# Nanobody substitutions against a bacterial corrinoid adenosyltransferase

Target, corrinoid adenosyltransferase: MAIYTRTGDKGETSLFGGKRISKSSFQVEAYGSVDELTSFLGLVAAKIKKHNFNLLEIQKDLYKIMAFLAGAKTDLSFLENKVKNVENEIDRMDKKLPKLTKFILPGGTELSSWFHILRITCRRSERSTVRFFSSNSTIQQYNNITILKYLNRLSDLFFTLARFHNKRKDVLA

Starting nanobody, numbered sequentially rather than by an antibody scheme: EVQLVESGGGVVQPGGSLRLSCVASRIDFSRAYLAWYRQTPGNQRDWLATILDDGYTFYADSVKGRFTVSRDNAKNTVYLQMNSLRPEDTALYYCRDIRNNYWGQGTLVTVSS

Structure prediction before any mutation:
Amino acid sequence: MAIYTRTGDKGETSLFGGKRISKSSFQVEAYGSVDELTSFLGLVAAKIKKHNFNLLEIQKDLYKIMAFLAGAKTDLSFLENKVKNVENEIDRMDKKLPKLTKFILPGGTELSSWFHILRITCRRSERSTVRFFSSNSTIQQYNNITILKYLNRLSDLFFTLARFHNKRKDVLA
Amino acid sequence: EVQLVESGGGVVQPGGSLRLSCVASRIDFSRAYLAWYRQTPGNQRDWLATILDDGYTFYADSVKGRFTVSRDNAKNTVYLQMNSLRPEDTALYYCRDIRNNYWGQGTLVTVSS
């Protein structure tokens, strides 16, 4: 199959499941922002060798979220366990980090800076997704709840990873 | 159980203003995403505005510039300031916890000459 289709040439984009919408729609913005997040995550994964969590698994989870946002009938109940796993990883790393008493600046090591880029990209994806869910009250409620929890915790994970990979030395504001 | 209770509805003349409140209980309000909707008889609920936990806001085009959503985390309250009201703004107004999909019971706003 060609990497492109002609359906987007008329200012429309093709959605999974054949539904057609305007390129300016909140739905297109939501899944496009998750697509961008997965691309940045892929870049970061290529830059690190190994950690006690798997960035590839996060990419796979985000792909399923993106498919759902694009209109696929997808069971996302597995995300509840993923949220718990992310929370456990955050808690484990927090025990090894100094307590924050001030806002920190993004930056420090290159890897820490990349995790801050992931954090803000993830936060933007959450905002776009909330906008889409707000405007469409008939979307499946369970999946909406789970997706938003996951994106929120994922941004917290990236924040914690940014601190962790800054040799545990925060850059204070 | 989570409760969202709207108040501040009433009768107002065209061009007037009204401030709605929604008090939430039994939720982690500081992390909640809160939104306002309205509904006329026989129609689906229309989205108006959303406010995120960090204060970032989104508005429907139909109310942008006239309505303002805000929050007070100390009071577990989200507000909708409605200005330059029109007869077509007459509706039952609901608040919603987006992340957990809880709805209030609504407060009636009537804009009539």

All structures here were computed, and every effect comes from comparing predictions rather than from measurement.

## 1. L52->D

The CDR2 substitution L52->D left predicted binding about the same as in the parent, the best design so far, which here was the starting nanobody.

L52 had rested against R127 and V130 on a target helix. Aspartate kept the contact with R127 and added a salt bridge to it, but no longer reached V130. In the nanobody's CDR1, Y33 also lost its hydrogen bonds to target R123 and E126. The new charge pair may have roughly offset these losses. The parent was kept.

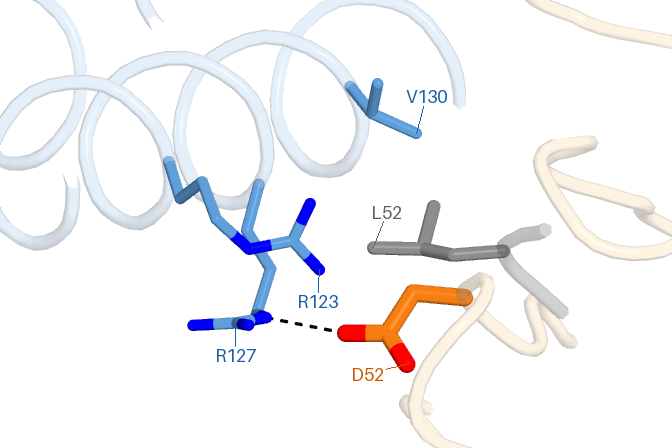
L52->D beside target R123, R127 and V130, with the old side chain in gray, the new one in orange and target residues in blue. In every panel, a dashed line is a polar contact in that particular model; the discussion ignores those that don't recur across predictions.

## 2. Y33->E and T50->L

Together, Y33->E in CDR1 and T50->L in CDR2 were predicted to impair binding.

In the parent, Y33 hydrogen-bonded to target R123 and E126 and lay against E126 and V130, while T50 hydrogen-bonded to target S134. The variant could not be placed reliably on the target, so its contacts were unknown. Glutamate would bring a negative charge close to E126, and leucine has no hydroxyl to offer S134. Either could have mattered, and neither was carried forward.

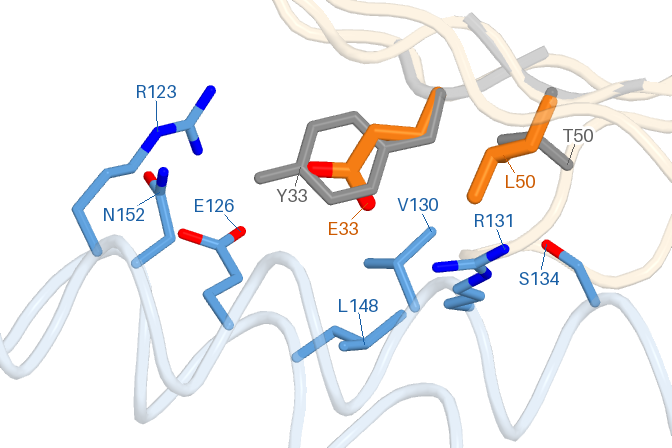
Y33->E and T50->L, laid onto the parent's pose near target R123, E126, V130 and S134.

## 3. D54->S and Y56->F

Predicted binding was weaker with the CDR2 pair D54->S and Y56->F.

D54 had formed salt bridges with target R123 and R127, and Y56 had leaned on R127. Serine removed the negative charge, while phenylalanine kept the ring without its hydroxyl. Losing attraction to the arginines was a plausible cost in this parent, but the variant had no dependable pose, and the two effects could not be separated. The parent stayed.

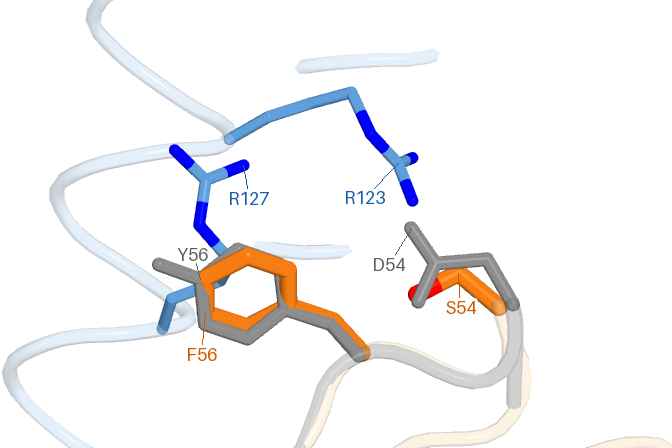
D54->S and Y56->F with target R123 and R127.

## 4. F58->I

F58->I, in CDR2, was expected to make little difference to binding.

The phenylalanine ring had contacted target R127 and R131, whereas the smaller isoleucine touched only R131. In CDR3, I98 also lost contact with target S134. An arginine's carbon chain can pack against either aromatic or aliphatic groups, which may explain why the exchange was tolerated. The parent retained F58.

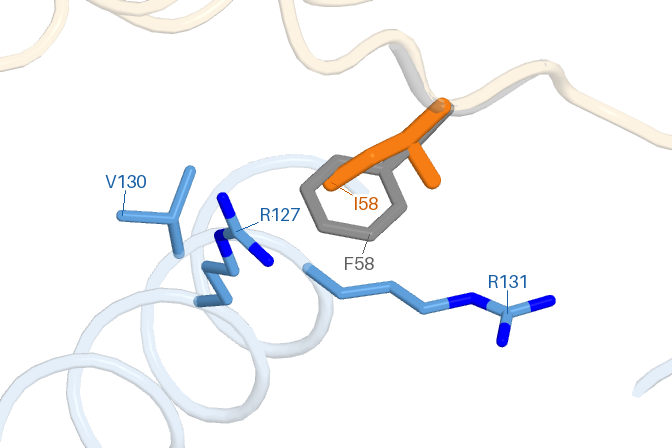
F58->I near target R127, V130 and R131, with the old binder laid onto the new pose.

## 5. Y33->F, T50->R and Y56->F

Combining Y33->F in CDR1 with T50->R and Y56->F in CDR2 was predicted to diminish binding.

The variant's position on the target was uncertain, leaving only the old contacts to reason from. Phenylalanine at 33 lacked the hydroxyl needed for side-chain hydrogen bonds to target R123 and E126. Arginine replaced the small partner of target S134 with a long cation, facing a helix already rich in arginines. Position 56, beside target R127, lost its hydroxyl too. No single cause could be identified, and all three were dropped.

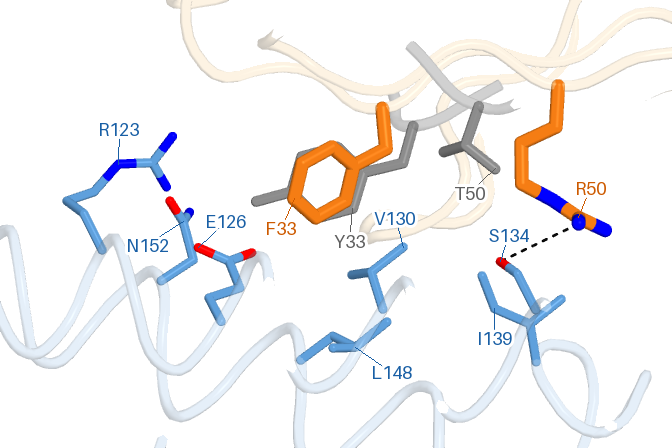
Y33->F and T50->R among target R123, E126, V130, S134 and I139.

## 6. D54->T and Y56->F

With D54->T and Y56->F in CDR2, predicted binding was much weaker.

Like serine in variant 3, threonine could not replace the salt bridges from D54 to target R123 and R127. Its branched side chain may also have suited the loop less well, but no trustworthy pose was available to explain the larger loss. Y56->F had still not been tested alone, so its share was unknown. The parent was unchanged.

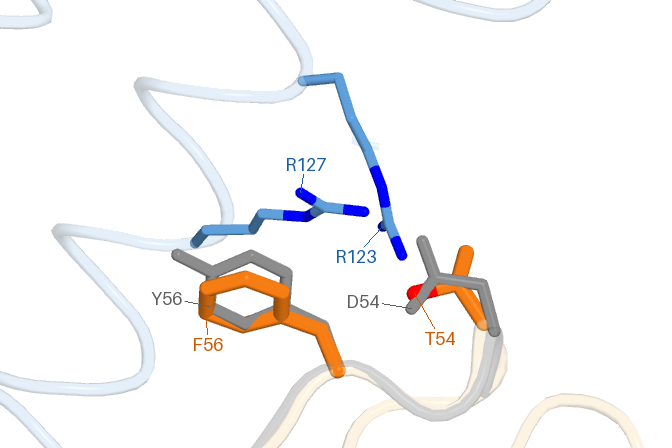
D54->T and Y56->F, laid onto the parent's pose beside target R123 and R127.

## 7. Y33->W, Y56->Q and Y59->D

The set of Y33->W in CDR1 and Y56->Q and Y59->D in CDR2 was expected to hurt binding.

Tryptophan put a bulkier ring, with different hydrogen-bonding geometry, where Y33 had met target R123, E126 and V130. Glutamine removed the ring that had rested on target R127, while Y59 had only grazed target R131. The first two changes therefore seemed likelier causes, though the variant's pose was too uncertain to check this. None was retained.

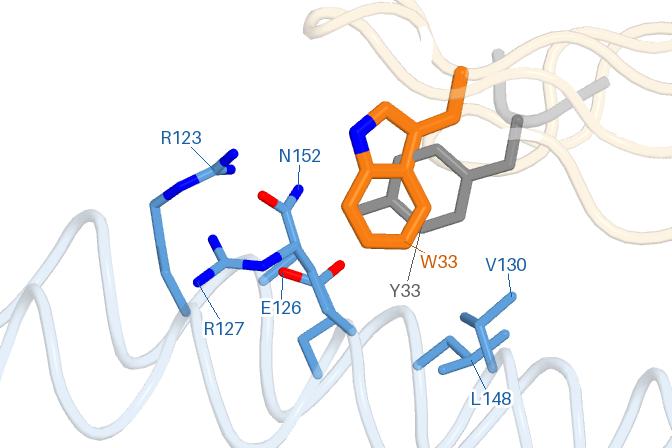
Y33->W surrounded by target R123, E126, R127, V130, L148 and N152.

## 8. R96->F and R99->I

Two CDR3 substitutions, R96->F and R99->I, were predicted to improve binding greatly.

R96 had only brushed target F133, S134 and S137, and F96 made similarly light contact with target I139 and I145. R99 had formed a salt bridge with target E126 and lain against N152. Isoleucine gave up that bridge, kept N152 and reached the hydrophobic target residue L148.

The whole pose shifted. R31 in CDR1 gained a salt bridge with target E126 and a hydrogen bond to S155, while losing its hydrogen bond to N152. It also moved away from the like charge of target R153 and toward that of R123. The nanobody's Y33 lost its hydrogen bond to target R123.

Nonpolar side chains probably suited the target's I139, I145 and L148 better than arginines did, with R31 taking over as the partner of E126. The gain belonged to the pair, and both substitutions entered the new parent.

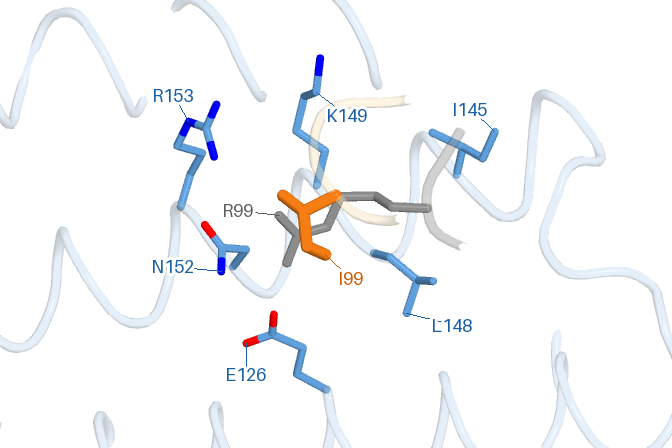
R99->I near target E126, I145, L148, K149 and N152.

## 9. R31->Q, T50->Q and F58->W

Predicted binding became far weaker when R31->Q in CDR1 was joined by T50->Q and F58->W in CDR2.

In the parent, R31 made salt bridges with target E126 and D156, which neutral glutamine could not reproduce. T50 hydrogen-bonded to target S134, and F58 fitted against target F26, R131 and S134. Enlarging both may have crowded the area around S134. These remained inferences, since no reliable pose emerged, and the variant was discarded.

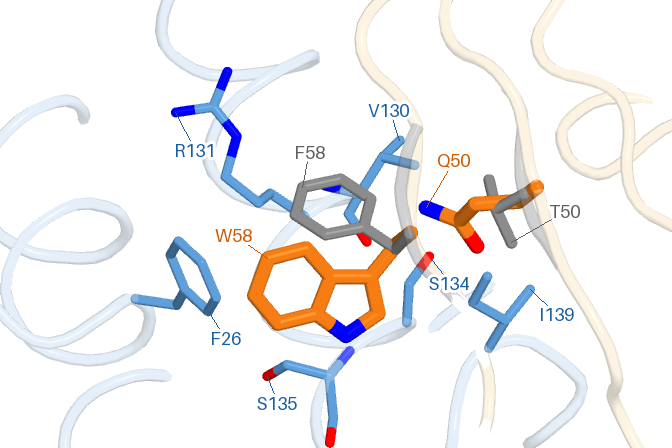
F58->W and T50->Q, laid onto the parent's pose near target F26, R131, S134 and I139.

## 10. D53->K

On its own, the CDR2 substitution D53->K was predicted to impair binding severely.

D53 had formed salt bridges with target R123 and R127. Lysine still touched R123, but now set one positive charge beside another. The nanobody's R31 also lost its salt bridge with target E126 and its hydrogen bond to S155. New packing by L52 and Y56 against target R127 evidently did not compensate.

Because only one residue changed, the loss could be assigned to position 53, most likely through attraction turning into repulsion. D53 was kept.

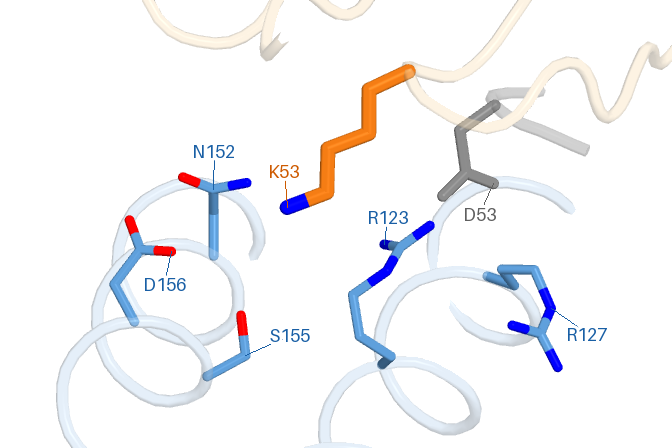
D53->K with target R123, R127, N152, S155 and D156.

## 11. T50->L and F58->D

The CDR2 pair T50->L and F58->D was predicted to diminish binding.

Leucine still touched target S134 but could not form threonine's hydrogen bond. Aspartate at 58 barely reached S134 and lost the ring's packing against target F26 and R131. Since isoleucine had been tolerated there in the starting design, position 58 may have needed nonpolar bulk more than a ring specifically. The lost hydrogen bond could equally have contributed. The parent remained in place.

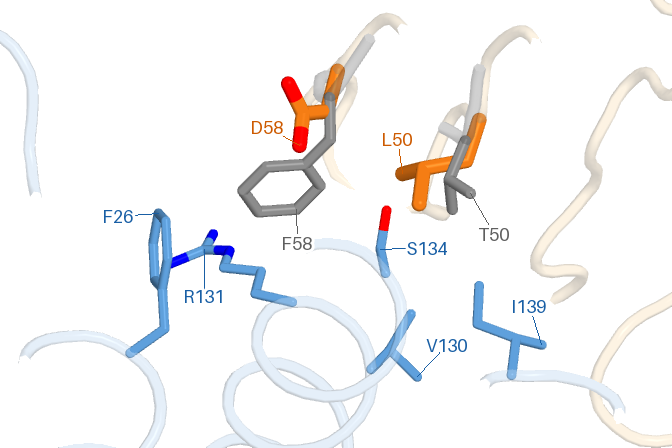
F58->D and T50->L near target F26, V130, R131, S134 and I139.

## 12. R31->Q, L52->P and D54->M

R31->Q in CDR1, with L52->P and D54->M in CDR2, was expected to hurt binding badly.

Glutamine again removed the charge that paired with target E126 and D156, and methionine removed the one that paired with target R127. Proline replaced a leucine resting on target V130 and may have constrained the loop backbone. With no credible pose for the variant, these possibilities could not be told apart. None of the substitutions was adopted.

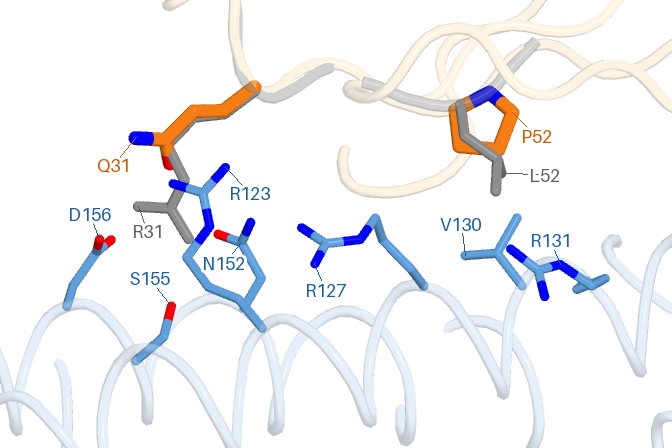
R31->Q and L52->P, laid onto the parent's pose near target R123, R127, V130 and D156.

## 13. L52->D

Applied to the parent carrying F96 and I99, L52->D was predicted to boost binding substantially.

L52 had packed against target V130, whereas D52 formed a salt bridge with target R131. The nanobody's D54 gained a bridge to R131 as well, its Y56 came to rest on target F26, and its framework residue W47 reached target S137.

The same substitution had been neutral in variant 1, where it paired with target R127. The shifted pose probably let it engage a different arginine at less cost, showing how a substitution's value can depend on the rest of the binder. This variant became the parent.

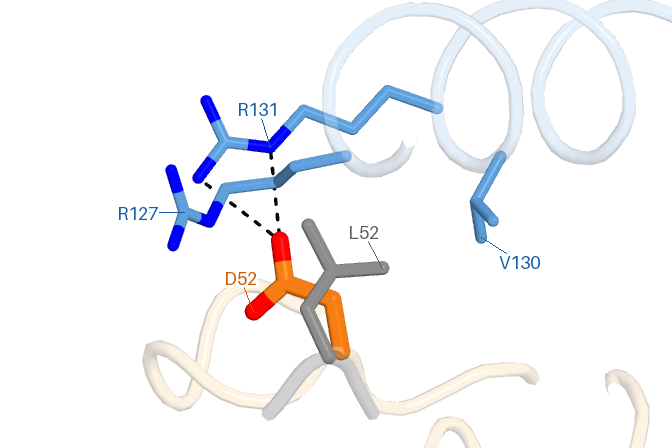
L52->D beside target R127, V130 and R131.

## 14. D52->G, Y56->L and N101->V

Predicted binding was much weaker with D52->G and Y56->L in CDR2 and N101->V in CDR3.

Glycine lost the salt bridge with target R131 and made no lasting contact. Leucine only skimmed R131, where Y56 had packed against both it and target F26. Valine preserved the contact of N101 with target I145. Elsewhere, D53 lost its salt bridge with target R127, F96 left target Q140, and I99 left target E126.

The direct losses pointed toward CDR2, where glycine may also have loosened the loop, although no substitution was isolated. The parent was retained.

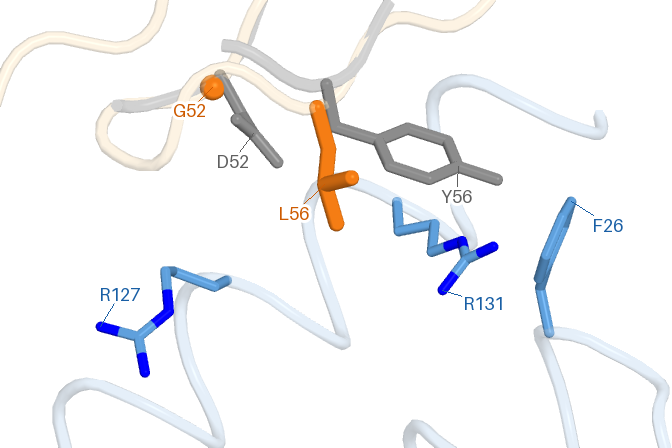
Y56->L and D52->G with target F26, R127 and R131.

## 15. Y33->H, D54->S and Y56->D

Y33->H in CDR1, together with D54->S and Y56->D in CDR2, was predicted to improve binding.

Y33 had packed against target E126, R127 and V130. The smaller histidine kept E126 and V130 and added a hydrogen bond to E126, while I99 in CDR3 gained contact with target K149.

Much was also given up. S54 lost the salt bridge with target R131 and only brushed R127, and D56 had no persistent contact in place of tyrosine's packing on target F26 and R131. D52 lost its bridge to R131 and rested on R127 instead. D53 lost its bridge to R127 and drew near the like charge of target E126.

The contacts did not fully explain the gain. Histidine may have fitted better, and D56 may have preserved the loop's overall attraction to the arginines, but neither idea was tested alone. All three substitutions passed into the new parent.

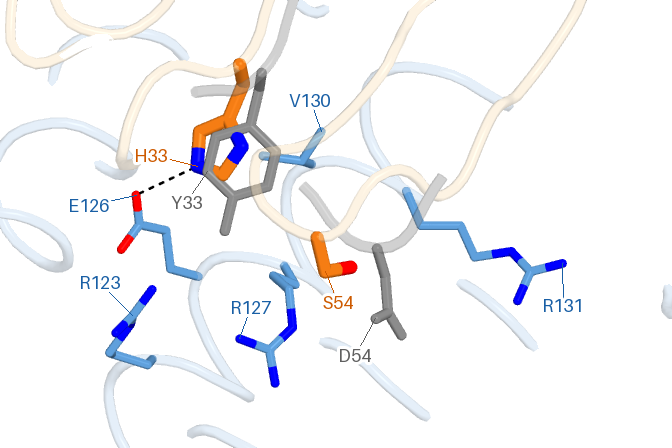
Y33->H and D54->S near target R123, E126, R127, V130 and R131.

## 16. D52->F, F58->D and I98->E

D52->F and F58->D in CDR2, combined with I98->E in CDR3, were predicted to diminish binding sharply.

Several contacts looked attractive. F52 spread across target R127, V130 and R131, where aspartate had touched only R127. D58 formed a salt bridge with R131, though it lost the ring's contact with target S134. E98 left target I139 to lie against V130 and hydrogen-bond to S134.

However, T50 lost its own hydrogen bond to S134, and framework residues Y37 and W47 lost their packing on target Q140 and S137, respectively. Placing a charge beside nonpolar V130 and pulling away from the target's loop may have outweighed the additions. The parent was kept.

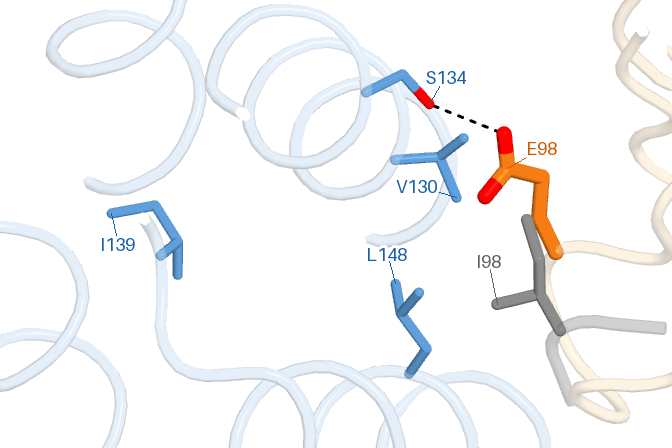
I98->E among target V130, S134, I139 and L148.

## What the predictions favor against this target

The best design overall was variant 15, with far stronger predicted binding than the starting nanobody and a confidently modelled interface. It carried Y33->H, L52->D, D54->S, Y56->D, R96->F and R99->I.

Final nanobody: EVQLVESGGGVVQPGGSLRLSCVASRIDFSRAHLAWYRQTPGNQRDWLATIDDSGDTFYADSVKGRFTVSRDNAKNTVYLQMNSLRPEDTALYYCFDIINNYWGQGTLVTVSS

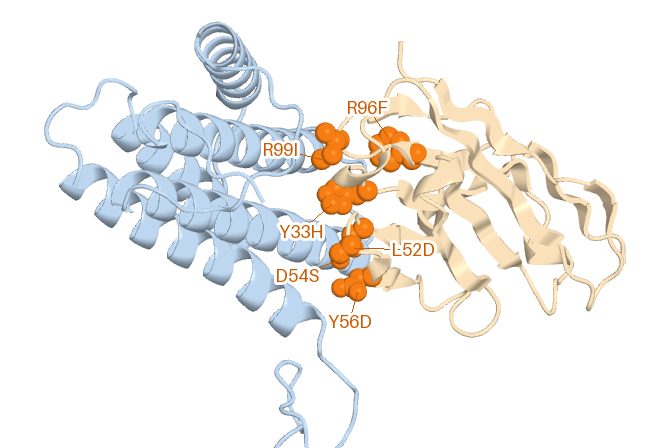
The final complex, with the target in pale blue, the nanobody in pale orange and side chains that differ from the start as orange spheres.

The predictions favored acidic CDR2 residues facing the target's helical R123, R127 and R131. The clearest evidence came from single substitutions: aspartate was much preferred to lysine at 53, and to leucine at 52 once CDR3 had changed. Positions 54 and 56 contributed little direct contact in the final design.

In CDR3, the predictions favored nonpolar side chains: F96 against target Q140 and I145, I98 against I139, and I99 against L148, K149 and N152. In CDR1, a positive R31 bridged target E126 and D156, while H33 offered a compact ring that could hydrogen-bond to E126 and cover V130. Around target S134 and the following loop, the best design retained a small hydroxyl at 50, nonpolar bulk at 58, and framework Y37 and W47.

The predictions argued most directly against a positive charge at 53, and also against keeping arginines at both 96 and 99. Variants that neutralized R31, enlarged T50, or put an acid at 58 or 98 all had weaker predicted binding, though always in combination with other substitutions, so these are more tentative things to avoid.